Q: The target is a four helix bundle protein from Acidobacteriota.

Target sequence: MAAPELLERTHVFALAVLRFCRRLPHSPEAREAAAQLRRAANSVRSNYRAARRGRSRAEFQAKLGIVFEEADECAGWLEYLRDGNIRHDPALVEEARALARIFAKAVKTTRANTIRLRNLPSS

Starting binder sequence: MSKKDIANLEYETLEAKMIGLQFFMVDLIAKIESSSKKNPKKYKKAKKKLKKAKNIYKKLLKKVKKVVKKMKK

The two are predicted to dock like this:
């Protein structure tokens, strides 16, 4: 099946993060970073999947905002682990940054063109 | 069918089109990011498609504004 590139890409990213975290040392600082990184990466995957299943533009935009924040957080934790000399995966850092850039632009593109329709009368 | 019912149907039709267009635009953004230096032809194609999609989205948004006004009376 030809899945939308980004659905598969965010899934693969989350799995790559999971494998990366398995290779981290068990020190307190590494364990804390691993927990946060796994949570953030899974949130990228799950919230983008939820965004594709949403039935309103408002829901899509809200989910995209979350996906962006979590992708950016992934990049932050990966850079923290690199700069702290704990473990570095340059391809994974680059992928987290690319996803953050993609979703930042997606938020801007869809938010700038959205009207809130919350106060429409129902019938 | 009332005028309000007709306006509600128009709104739902426009919303569905715009949701699909949002998916399309986000996928194009991902293609543009991944294809910049490595595939100039694919990059240019995706940028053209995104520009067209943004223009269509703007036009649909204007239609939504008009339909919303009908729904509010």

A: The structures and effects described here are predictions from a structural model, and none has been verified by measurement.

Q: The first variant changes the binder's N to L at position 8, K to H at 54 and Y to H at 57. Does it gain or lose affinity compared with its parent, the starting design?

A: It is predicted to lose a great deal, so the parent stays. In the parent's second helix, K54 rests on target T109 and Y57 on target R57 and N113, while N8, in the first helix, has no regular partner. The variant has no reliable bound pose. The histidines may fail to reach those partners, but no single replacement can be blamed.

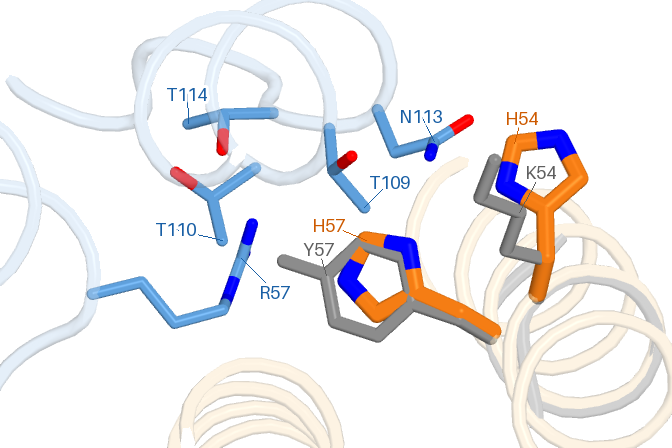
Y to H at 57 and K to H at 54, overlaid on the parent's pose near target R57, T109 and N113, with old side chains gray, new ones orange and target residues blue. Only one of the repeated predictions is pictured each time, with dashes for its possible hydrogen bonds; the text goes by what most predictions agree on, which may be fewer bonds.

Q: Does E to R at position 33 improve binding?

A: No, predicted binding is far worse, and the variant is dropped. Binder E33, in the first helix, lies against target R101 and I102 and forms a salt bridge with R101. With arginine, the model finds no convincing complex, probably because an attraction becomes a repulsion between positive charges.

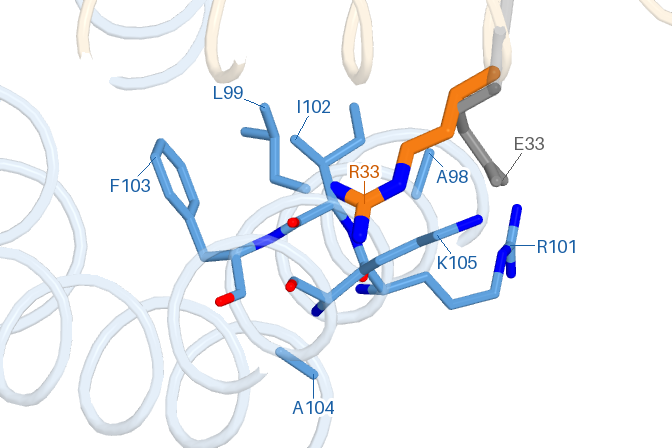
E to R at 33, overlaid on the parent's pose near target R101, I102 and K105.

Q: Does binding survive E to W at position 15 intact?

A: No, it is expected to weaken, so the parent stands. Binder E15, in the first helix, forms a salt bridge with target R57 and hydrogen bonds to its backbone. Tryptophan spreads over target R55, S56 and R57 and bonds to the backbone of R55, but cannot pair charges. The pose shifts, and binder I19 and Q22 lose some of their packing there. The added bulk seems poor compensation for the charge.

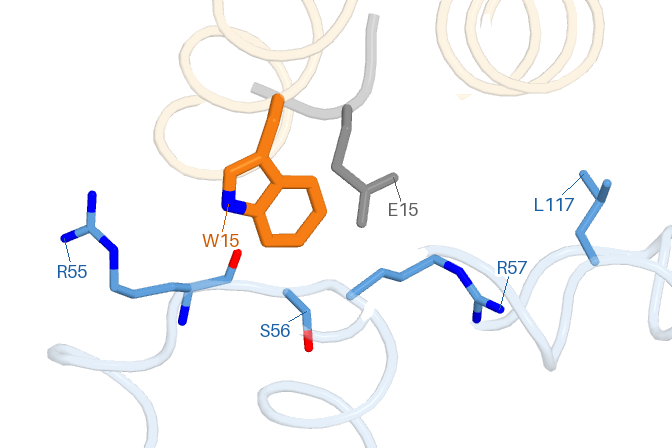
E to W at 15, beside target R55, S56 and R57.

Q: Which direction does binding move with A to P at position 30?

A: Steeply downward in the prediction, and the proline is discarded. Binder A30 tucks against target L6 and I102, and the variant has no dependable pose. Proline lacks the backbone hydrogen a helix needs, so it likely distorts the first helix where it meets this hydrophobic patch.

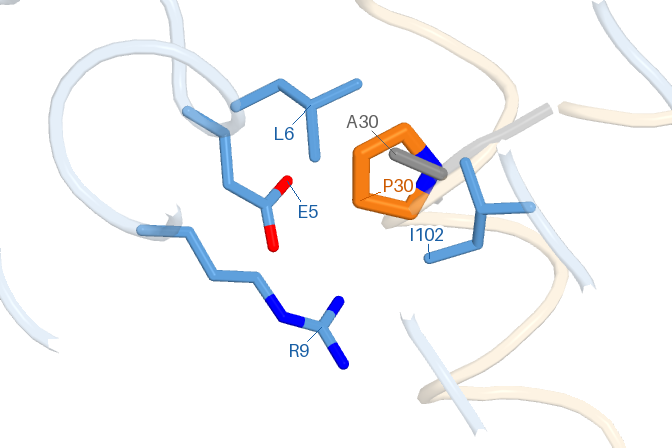
A to P at 30, overlaid on the parent's pose near target L6 and I102.

Q: With A to R at position 30, M to S at 71 and K to N at 72, is the variant going to bind worse?

A: Yes, far worse by prediction, with no credible pose, and it is set aside. Near the end of the second helix, binder M71 has no lasting contact and K72 only grazes target N119. That makes position 30 the likeliest cause, though it is not isolated: a long, charged arginine is a poor match for alanine's place against target L6 and I102.

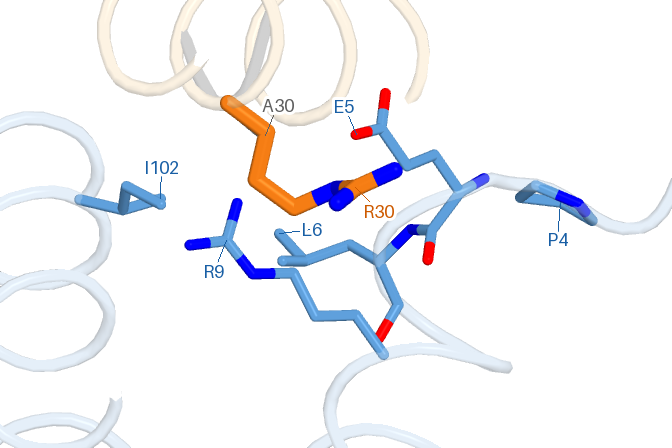
A to R at 30, overlaid on the parent's pose near target L6, R9 and I102.

Q: Is affinity gained or lost with E to D at position 15, Q to L at 22 and E to D at 33?

A: Much of the computed affinity is lost, so the parent remains. No clear pose emerges. The aspartates keep their charge but are shorter, and may struggle to reach target R57 and R101. Binder Q22 sits in the first helix against target R57, F60 and T110, and leucine removes its polar tip. Any of these could matter.

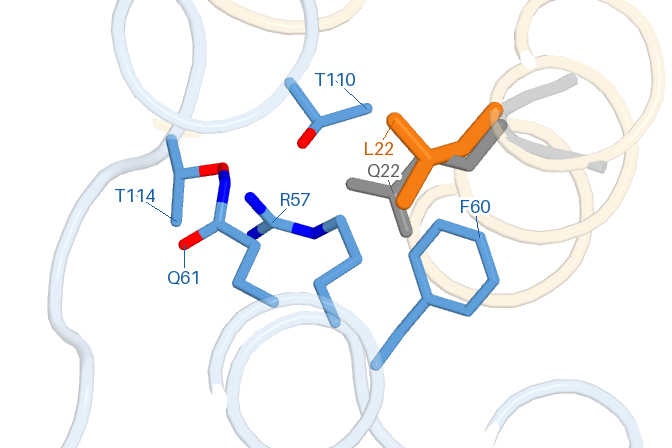
Q to L at 22, overlaid on the parent's pose near target R57, F60 and T110.

Q: Does I to L at position 19 improve binding?

A: Yes, the predicted gain is large, and this variant becomes the parent. Binder I19, in the first helix, lies along target R55, S56 and R57. Leucine keeps those contacts and also reaches target F60. It branches farther from the backbone, which plausibly suits both the helix and the reach to that ring. The gain comes even though binder E15 keeps only its salt bridge to target R57 and binder V26 leaves target Y48.

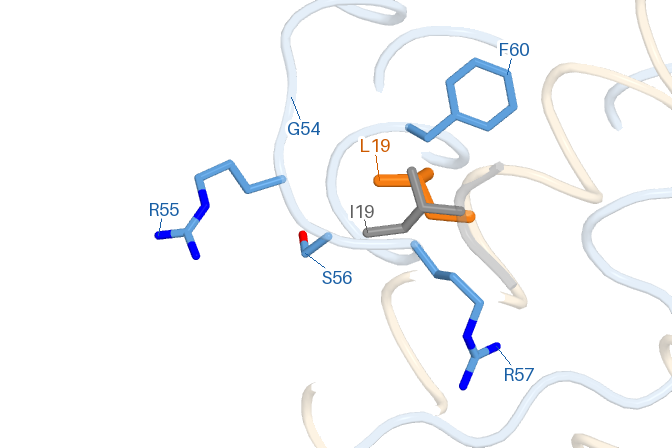
I to L at 19, beside target R55, S56, R57 and F60.

Q: Does binding come through L to F at position 19, F to W at 23 and L to Q at 61 intact?

A: No, it is modelled to weaken greatly, and the parent is kept. Binder F19 loses target R55. Binder W23 adds target A3, Y48 and A51 to the R52 and F60 that phenylalanine touches. Binder Q61 trades packing on target N113 and I115 for a hydrogen bond to the backbone of R111. Meanwhile, binder D27 loses its salt bridge to target R52, and binder V26 leaves target A106. The larger rings may crowd their neighbors out of place, though position 61 could also contribute.

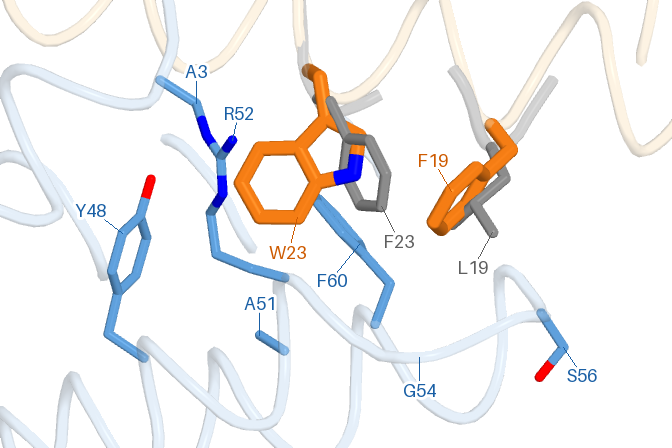
L to F at 19 and F to W at 23, near target Y48, R52, S56 and F60.

Q: Which way does binding go with A to G at position 30, K to L at 65 and K to E at 72?

A: Sharply down, the model predicts, so none is carried forward. The variant has no trustworthy pose. Glycine removes the methyl group that meets target L6 and I102 and tends to loosen helices, which may explain the loss. However, binder K65 also touches target I115, so the cause is uncertain. Binder K72 has no steady partner.

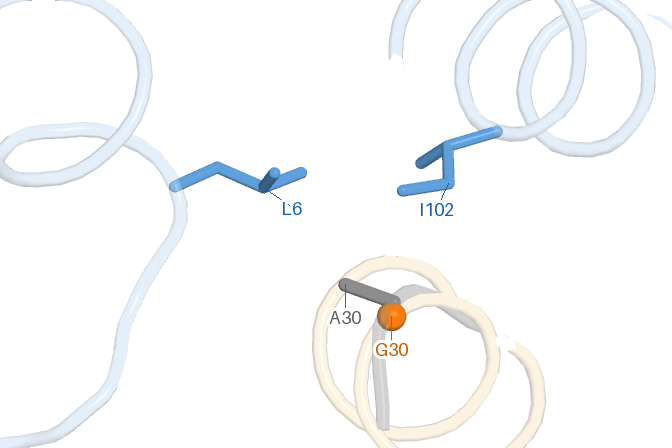
A to G at 30, overlaid on the parent's pose near target L6 and I102.

Q: Will a variant with M to Y at position 18, K to E at 31 and Y to E at 57 bind worse?

A: No, it is predicted to bind better, and it becomes the parent. Binder Y18 rests on target R57 as methionine does, and position 31 has no regular contact either way. Binder Y57 packs and hydrogen bonds with target R57, whereas the glutamate does both with target N113. Binder Q22 also gains a hydrogen bond to target Q61. The new bonds may help, as may extra negative charge near an arginine-rich surface, but the credit cannot be divided.

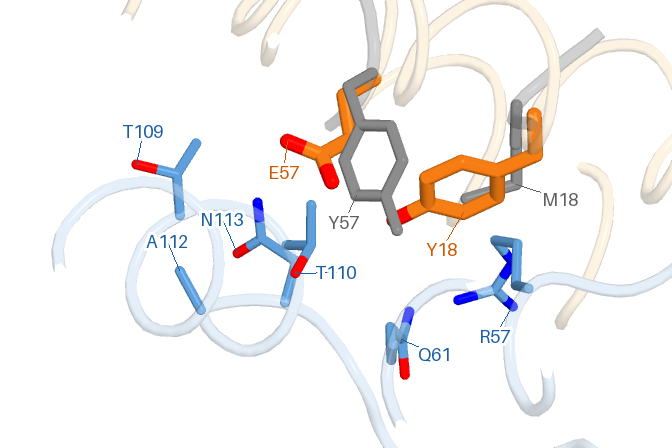
Y to E at 57 and M to Y at 18, near target R57, Q61 and N113.

Q: Does affinity rise or fall with E to Y at position 15, Y to A at 18 and E to Y at 33?

A: Predicted affinity falls, and the parent stays. Binder Y15 packs on target S56 and R57 and bonds to the latter's backbone, but the salt bridge is gone. Binder Y33 lies on target R101, I102 and K105 without glutamate's bridges to R101 and K105. Binder A18 loses hold of target R57. Although binder E57 picks up a bridge to that arginine, the lost charge pairs are a plausible cause.

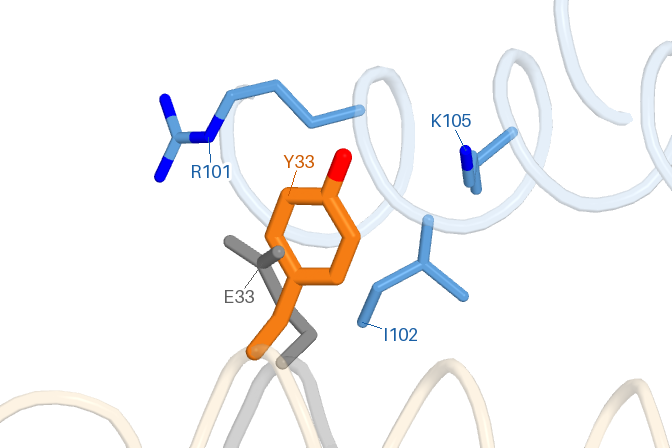
E to Y at 33, beside target R101, I102 and K105.

Q: Do Y to A at position 18, K to R at 65 and M to H at 71 improve binding?

A: No, they are roughly neutral in the prediction, and the parent is unchanged. Binder A18 only brushes target R57, binder R65 settles on target I115, which lysine hardly reaches in this parent, and position 71 remains free. Since alanine at 18 is tolerated here, the previous loss more likely comes from positions 15 and 33.

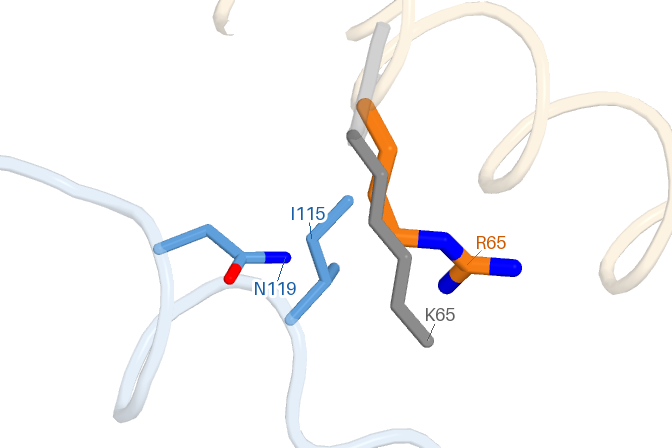
K to R at 65, near target I115 and N119.

Q: Does binding survive I to D at position 29, A to D at 30 and E to S at 31?

A: No, it is expected to weaken severely, and the variant is dropped. No well-defined pose remains. Binder I29 packs against target I102, K105, A106 and T109, next to binder A30 on target L6 and I102. Two aspartates there would bury charge against largely nonpolar surface, a likelier cause than the change at the uninvolved position 31.

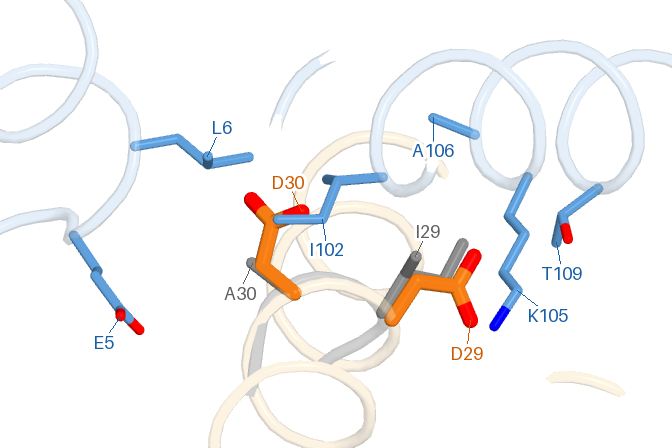
A to D at 30 and I to D at 29, overlaid on the parent's pose near target L6, I102, A106 and T109.

Q: Where does binding move with Y to A at position 18, S to A at 34 and K to I at 65?

A: Nowhere; it stays about flat in the model, so the parent continues. Binder A18 again just skims target R57, and binder A34 loses serine's faint touch on target R9. Binder I65 gains packing on target I115 and L120. Either these positions matter little, or small gains and losses cancel.

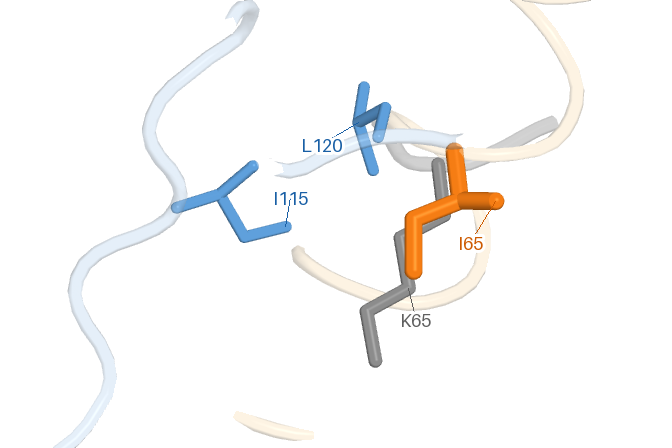
K to I at 65, beside target I115 and L120.

Q: With F to H at position 23, S to W at 34 and V to M at 64, is binding going to be worse?

A: No, it is computed to be better, and this is the new parent. Binder H23 keeps the packing on target R52 and F60, and its backbone now hydrogen bonds to R52. Where serine barely meets target R9, binder W34 covers target A3, P4 and R9. Binder M64 reaches target L117, which valine does not. Binder E33 adds a salt bridge to target R9, though it also nears the like-charged target E94. The wider interface probably helps, but no one replacement is isolated.

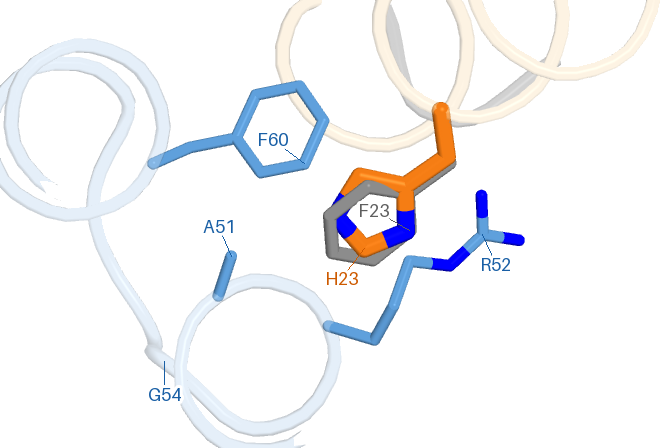
F to H at 23, beside target R52 and F60.

Q: Does E to W at position 31 gain or lose affinity?

A: It is predicted to lose affinity and is not kept. Binder E31 only grazes target A3. Tryptophan packs on target A2, but binder W34 loses target P4 and R9, and binder H23 loses its backbone bond. The new ring appears to displace more useful contacts, and it also removes a negative charge.

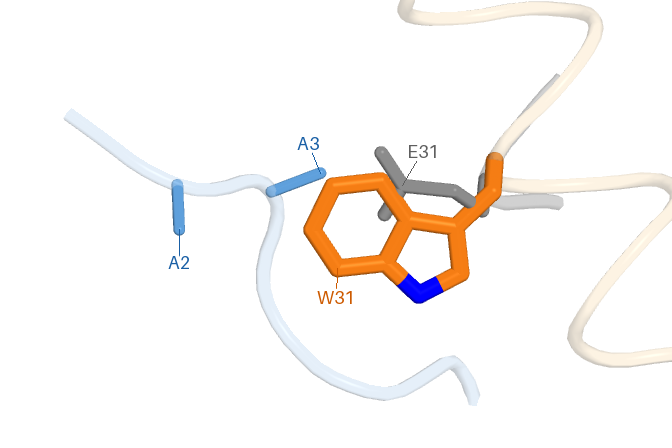
E to W at 31, beside target A2 and A3.

Q: Which design is best overall?

A: The last parent, whose predicted binding is far better than the starting design's. It carries M to Y at 18, I to L at 19, F to H at 23, K to E at 31, S to W at 34, Y to E at 57 and V to M at 64.

Final binder sequence: MSKKDIANLEYETLEAKYLGLQHFMVDLIAEIEWSSKKNPKKYKKAKKKLKKAKNIEKKLLKKMKKVVKKMKK

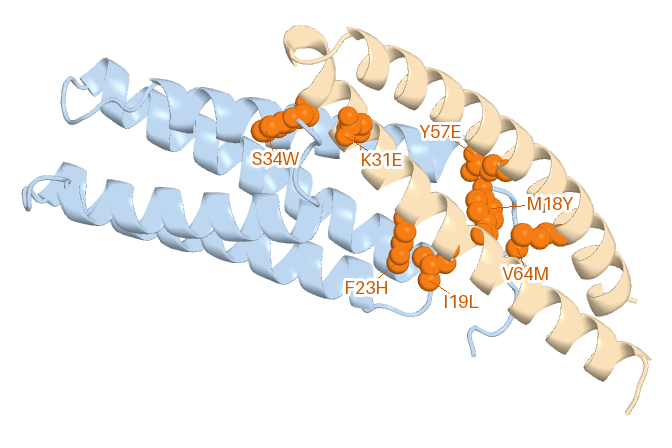
The whole final complex, with the target pale blue, the binder pale orange and the side chains that differ from the start as orange spheres.

Q: What does this target want from a binder?

A: The predictions favor a first helix with a close-fitting, mostly nonpolar face. Binder L19, the one isolated improvement, joins Q22, H23 and V26 around target F60, while binder I29 and the small A30 meet target I102. Acidic residues flank this face, with binder E15, D27 and E33 pairing with target R57, R52 and R101 respectively.

At the edges, the best design has a large ring at 34 over target A3, P4 and R9, a hydrogen-bonding glutamate at 57 by target N113, and hydrophobic residues at 61, 64 and 68 along target I115, L117 and L120. Binder positions 18 and 65 appear more forgiving.

The predictions argue against reversing the charge at 33, trading the glutamates at 15 or 33 for rings, placing tryptophan at 31, and putting proline at 30. Less certainly, since these come in combinations, they disfavor glycine at 30, charge at 29 or 30, and bulkier rings at 19 and 23.